Researcher: The target is the ribosomal silencing factor RsfS from Chloroflexota: MEGQTLVQVHPTSNEQDDPLALAHRILEIFEEKQAEDLLLLDMRPVTLIADYFLISTTTSARQSRAVIDEVATRIKQEMGTHPLGIHGHPESGWVIMDYGSVVVHVFDPERRAYYDLEGLWADAPVVVRVA

The starting antibody Fv, numbered sequentially along each chain, is: VH: QVQLQESGPGLVKPSETLSVTCTVSGGSISSDFDPWGWIRQPPGKGLEWIGSILAGVLPSYNPSLKSRVTISVDTSKNQFSLKLSSVTAADTAVYYCARLRLVRSDGPRGRVYFVFEHWGQGTLVTVSS VL: DIQMTQSPSTLSASVGDSVTITCRASQSISDKLAWYQQKPGKAPKLLIYKASSLQSGVPSRFSGSGSGTEFTLTISSLQPDDFATYYCQQSHLWRITFGQGTKLEIK

Folding the sequences together gives this model.
Amino acid sequence: MEGQTLVQVHPTSNEQDDPLALAHRILEIFEEKQAEDLLLLDMRPVTLIADYFLISTTTSARQSRAVIDEVATRIKQEMGTHPLGIHGHPESGWVIMDYGSVVVHVFDPERRAYYDLEGLWADAPVVVRVA
Amino acid sequence: QVQLQESGPGLVKPSETLSVTCTVSGGSISSDFDPWGWIRQPPGKGLEWIGSILAGVLPSYNPSLKSRVTISVDTSKNQFSLKLSSVTAADTAVYYCARLRLVRSDGPRGRVYFVFEHWGQGTLVTVSS
Amino acid sequence: DIQMTQSPSTLSASVGDSVTITCRASQSISDKLAWYQQKPGKAPKLLIYKASSLQSGVPSRFSGSGSGTEFTLTISSLQPDDFATYYCQQSHLWRITFGQGTKLEIK
């Protein structure tokens, strides 16, 4: 919907479809849950699969699960949106929460270093980096 | 040991969609994050990478083909598939599926890249009227 | 995109010879270079990765060198089994290209 609904005109379609705002909100939740090495990448110039990648590191499966659950709960409550899918799980060391326009990656340190997503898409502009 | 087998239509008409499926045995697509990929080779010519998919949901496609290519994974069948739309005679080739392996570069930032470690035997797809 | 140019396109040699095949990248790819061997009717086989690392099960008469934009595959003491087509491959930023191939023929 190019930002128009013929039934009723609502500003909410543009506000609810703001991928950058979604990414920043999830980044804030990552900070609150003490996830580390936060990285927000602008993927639009380099791929069609998403507008943004948000990448973080957790140090245990328990922290990973807590982060994933908090993101899903808070984003539903605050922005009314759900992931299209969740792939992987905390014990595997890499969880992907697919919000469509934003793809969220929660890694353990070993998998973060091994797959090096920021190296694979090194041409993607960095929007935010938090150590 | 991982084994890969392509299954394709043999013959496809111009303007239609070419579809090839790779069946994986001796390993599970869903149990690891290794990439899976497609390469083609026109008869008598060289190798051309078509695309790869990481973690089942993160594709990378050859820029020259990206508007026509989709790679997808079916974890229930332990398969991944290639669809190439709007084909012409230039798309006649042997189509290979492969499992990629991550390799760490010794470059300044320790970047990673991929090599094609395990290959299927290939299947010829001919585009002809 | 990164273009990979191999030379020569065809090479004739005898059993026991040593040969060198060159691969040039249009821009630096550091050491992100692999070499493959392909025989007629067969899938390619990985020989060398990371420019110079030998894949398990590959004979030590194969060696690779180079970094940046220029790479070589050397085959010392050619055996009958080595007459095949050889391809280089780069994978910088998960964009993959192959060289056009070098056919090694028996003289």

Modeller: All structures and binding outcomes here are computed, and none has been tested experimentally.

Researcher: The first step combines HC Arg111Trp and HC Phe114Tyr, both in CDR-H3. What happens?

Modeller: The arginine rests against target Gly119, the phenylalanine against target Leu120. The double mutant is expected to be a much weaker binder and cannot be placed reliably. Either the bulky indole or the added hydroxyl could be responsible.

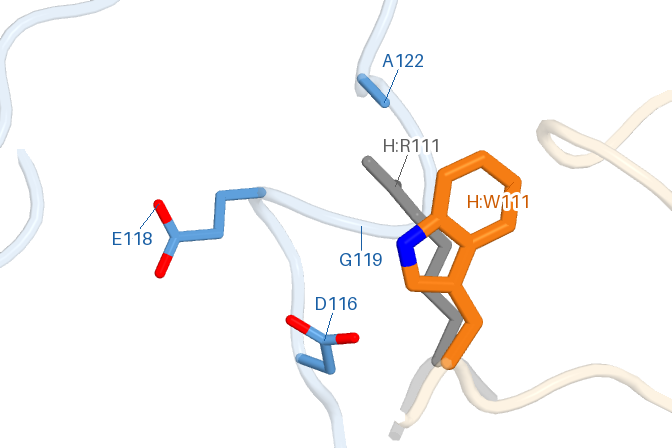
HC Arg111Trp, overlaid on the earlier pose near target Asp116, Glu118, Gly119 and Ala122, with the old side chain gray, the new orange and the target blue. Dashes in these pictures mark polar contacts in a single prediction; only those that persist from model to model count as bonds in the text.

Researcher: What about LC Leu93Ile, in CDR-L3?

Modeller: The leucine touches target Ala122. Predicted affinity falls. Isoleucine meets target Asp123 instead, so branching nearer the backbone may trade a nonpolar partner for a less suitable charged one.

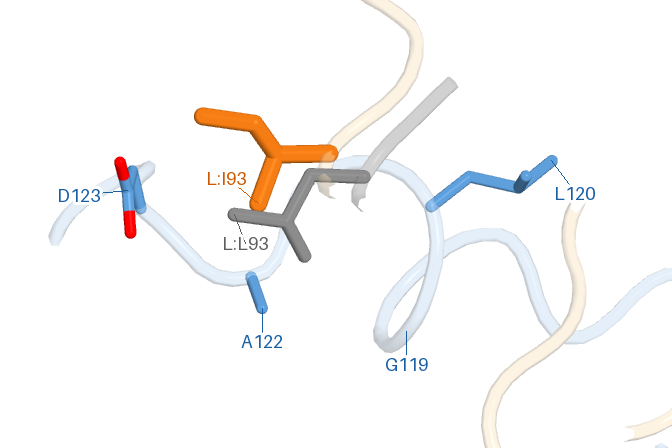
LC Leu93Ile beside target Leu120, Ala122 and Asp123.

Researcher: And HC Leu58His, in CDR-H2?

Modeller: This leucine sits against target Phe53, Trp94 and His105, all on strands. The mutation is predicted to be very harmful, and no dependable pose emerges. A polar imidazole probably suits this largely hydrophobic patch poorly.

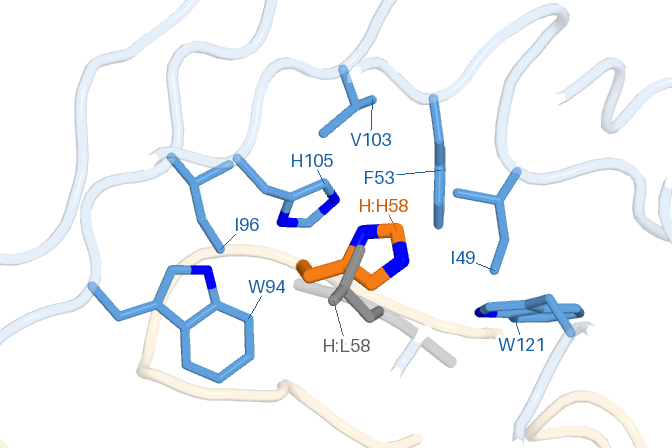
HC Leu58His among target Phe53, Trp94, Ile96 and His105.

Researcher: How do HC Leu102Val and HC Val112Thr fare together in CDR-H3?

Modeller: HC Leu102 contacts target Tyr114 and Tyr115, while HC Val112 contacts target Asp116 and Leu120. The pair comes out ahead in the prediction and becomes the incumbent. The new valine keeps both tyrosine contacts; the threonine touches target Tyr115 and hydrogen-bonds to the backbone of target Tyr114. A snugger fit or the new bond could help, but this step cannot separate them.

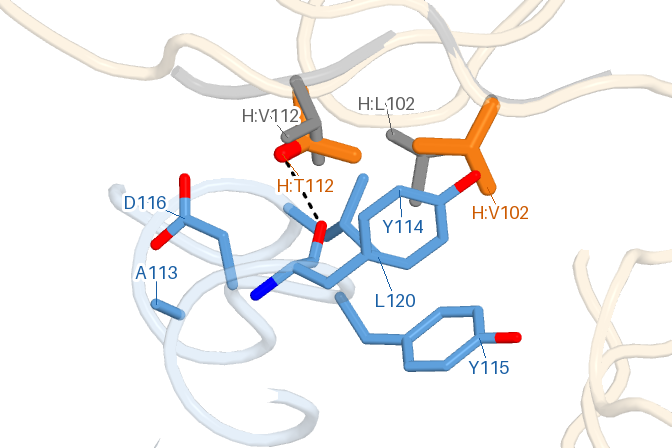
HC Leu102Val and HC Val112Thr near target Tyr114, Tyr115, Asp116 and Leu120.

Researcher: What does HC Phe33His do in CDR-H1?

Modeller: The phenylalanine lies against target Ser92, Trp94 and Tyr115, and its backbone hydrogen-bonds to that tyrosine. Predicted affinity falls sharply. Histidine still touches both aromatics but loses the serine contact and the bond. A smaller, more polar ring likely fills this space less well.

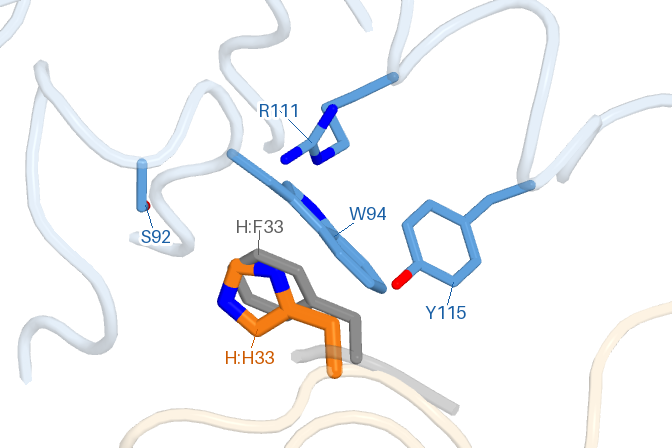
HC Phe33His with target Ser92, Trp94 and Tyr115.

Researcher: And HC Ala55Leu, in CDR-H2?

Modeller: The alanine's methyl touches target Trp94. This variant comes out far behind in the prediction. Leucine additionally reaches target Ile96, and HC Arg104 now leans on target Tyr114. Those gains do not explain the result; perhaps the larger side chain crowds the site.

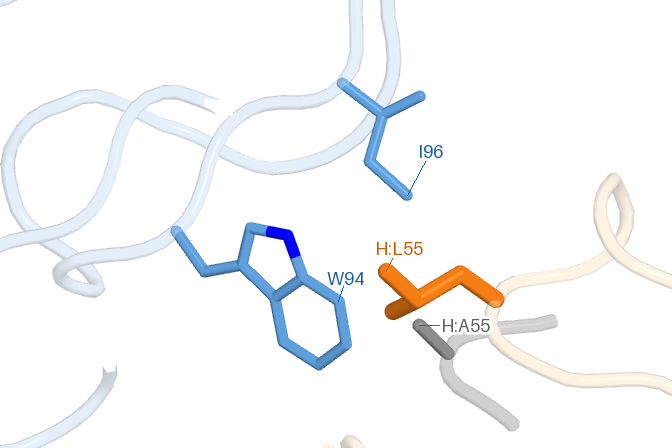
HC Ala55Leu beside target Trp94 and Ile96.

Researcher: What about HC Phe33Ser?

Modeller: This removes the ring contacting target Ser92, Trp94 and Tyr115. It is expected to be a far weaker binder. Serine touches target Tyr115 and hydrogen-bonds to it through both backbone and side chain, but loses the other partners. As with histidine, polarity apparently cannot replace a large hydrophobic ring.

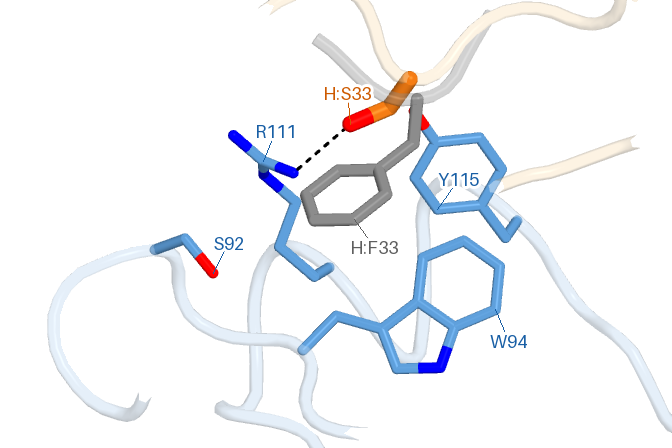
HC Phe33Ser with target Ser92, Trp94 and Tyr115.

Researcher: How does HC Arg104His, in CDR-H3, compare?

Modeller: The arginine hydrogen-bonds to the backbone of target Ala113. The mutation is predicted to be helpful and joins the incumbent. Histidine bonds to the backbone of target Tyr114 and also packs against that residue, while HC Asp34 gains a hydrogen bond to target Tyr115. A compact ring that both packs and bonds may suit this helix better than a long, flexible chain.

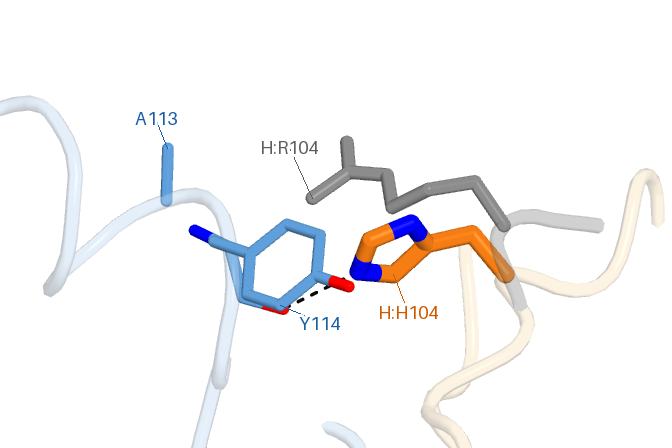
HC Arg104His near target Ala113 and Tyr114.

Researcher: And HC Ala55Trp?

Modeller: Again, the alanine touches target Trp94. Predicted affinity falls steeply. The indole adds contacts with target Gly88 and Ile96 and a hydrogen bond to the backbone of target Trp94, but the antibody shifts and HC Leu58 leaves target Ile49. Together with the leucine result, this suggests little spare room.

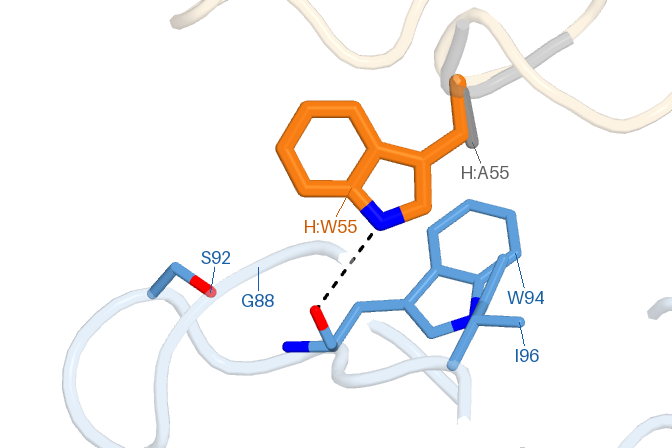
HC Ala55Trp among target Gly88, Ser92, Trp94 and Ile96.

Researcher: What of HC Asp34Val in CDR-H1 with HC Leu58Phe?

Modeller: The aspartate bonds to target Tyr115; the leucine by now touches target Ile49, Trp94, Ile96 and His105. The pair is predicted to be very harmful. Valine makes no stable contact, and phenylalanine exchanges target Trp94 for Phe53 and Val103. The pose moves: the HC Asp32 backbone bonds to target Tyr115, but HC Phe33 loses target Ser92 and HC Ala55 loses target Trp94. The missing aspartate, the extra bulk or both could be to blame.

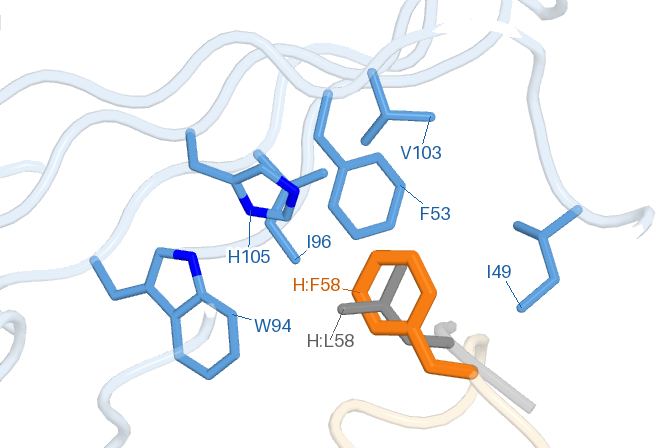
HC Leu58Phe among target Ile49, Phe53, Trp94, Ile96, Val103 and His105.

Researcher: What happens with HC Thr112Gly?

Modeller: In the incumbent, the threonine hydrogen-bonds to target Asp116 and touches target Leu120. Glycine comes out far behind in the prediction. Only a backbone bond to target Asp116 remains, the pose shifts, HC Asp34 loses its bond to target Tyr115, and LC Trp94 loses target Leu120. Without a side chain, the loop probably gives up both packing and rigidity.

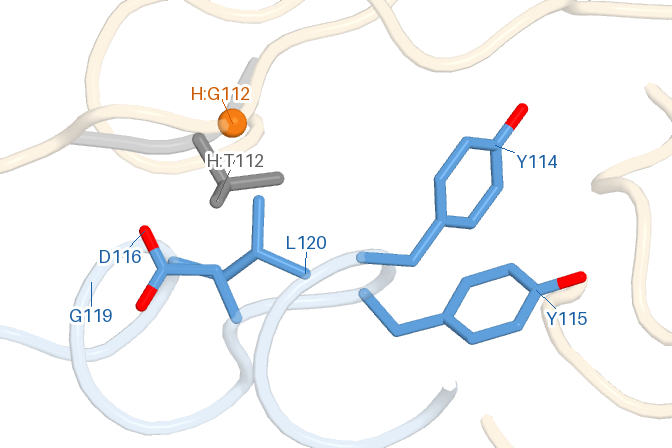
HC Thr112Gly near target Tyr115, Asp116 and Leu120.

Researcher: And the reversion, HC Thr112Val?

Modeller: This replaces the hydroxyl of the threonine that meets target Asp116 and Leu120 with a methyl. Predicted affinity is essentially unchanged, and the incumbent stays. Valine touches both residues without the hydrogen bond, though LC Trp94 loses target Leu120. Shape seems to matter more than the bond. That hints that HC Leu102Val supplied the earlier gain, although the background has since changed.

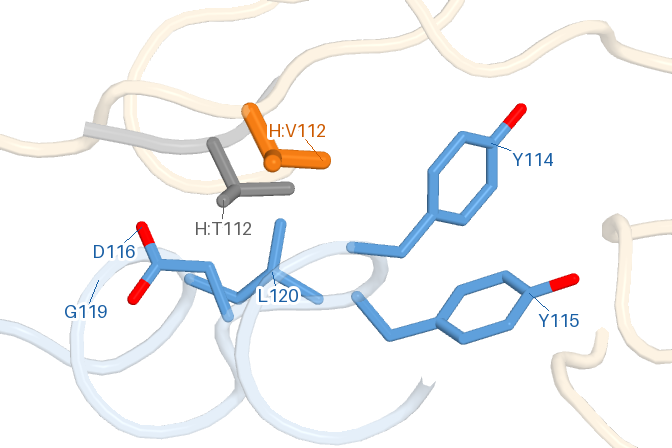
HC Thr112Val near target Asp116, Gly119 and Leu120.

Researcher: What about HC Thr112Asn?

Modeller: Here another polar residue replaces the threonine beside target Asp116 and Leu120. It is expected to be a weaker binder. Asparagine bonds to the backbone of target Tyr114 but loses both original partners. HC Asp34 also loses its bond, and HC Leu58 parts from target Ile49. The beta-branched shape shared by threonine and valine probably fits better.

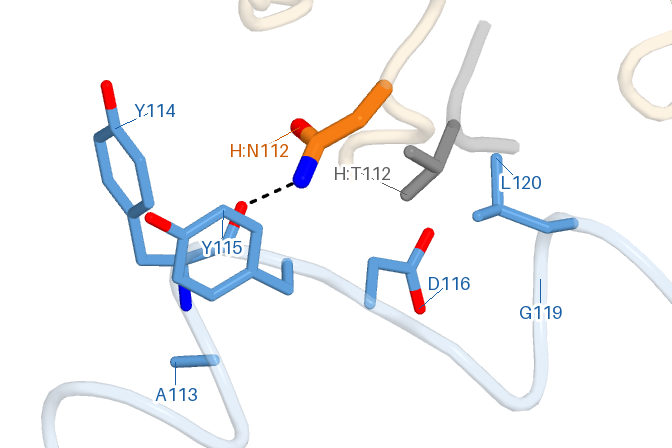
HC Thr112Asn near target Tyr114, Asp116 and Leu120.

Researcher: And LC Trp94Asn, in CDR-L3?

Modeller: The tryptophan rests against target Leu120 and Trp121. Predicted affinity rises, making this the incumbent. Asparagine touches the same residues, so the contacts do not explain the gain; the smaller side chain may simply fit more easily.

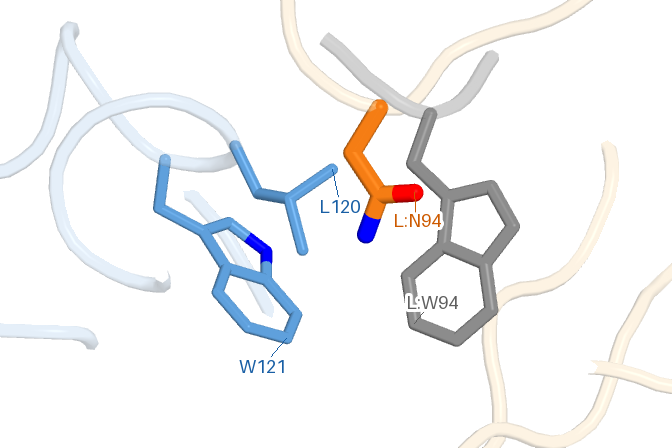
LC Trp94Asn beside target Leu120 and Trp121.

Researcher: Which design is best overall?

Modeller: The one carrying HC Leu102Val, HC Arg104His, HC Val112Thr and LC Trp94Asn. It has a confidently modelled interface and is expected to be a much stronger binder than the start. Its sequence is: VH: QVQLQESGPGLVKPSETLSVTCTVSGGSISSDFDPWGWIRQPPGKGLEWIGSILAGVLPSYNPSLKSRVTISVDTSKNQFSLKLSSVTAADTAVYYCARLRVVHSDGPRGRTYFVFEHWGQGTLVTVSS VL: DIQMTQSPSTLSASVGDSVTITCRASQSISDKLAWYQQKPGKAPKLLIYKASSLQSGVPSRFSGSGSGTEFTLTISSLQPDDFATYYCQQSHLNRITFGQGTKLEIK

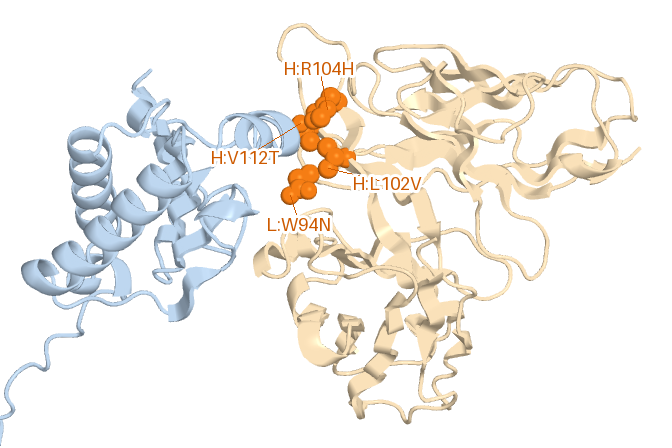
The final complex, with the target pale blue, the binder pale orange and the mutated side chains as orange spheres.

Researcher: So what does this target want from a binder?

Modeller: Around target Trp94 and Ile96, the predictions favor closely fitted hydrophobic residues: phenylalanine at HC 33, a small alanine at HC 55 and leucine at HC 58. Along target Tyr114 to Leu120, they favor compact side chains: valine at HC 102, a hydrogen-bonding histidine at HC 104 and beta-branched threonine or valine at HC 112, with HC Asp34 bonding to target Tyr115. Near target Trp121 and Ala122, they prefer leucine at LC 93 and asparagine at LC 94.

They disfavor polar replacements at HC 33 and 58, bulk at HC 55, and glycine or asparagine at HC 112. Added contacts tend not to help when they displace existing ones.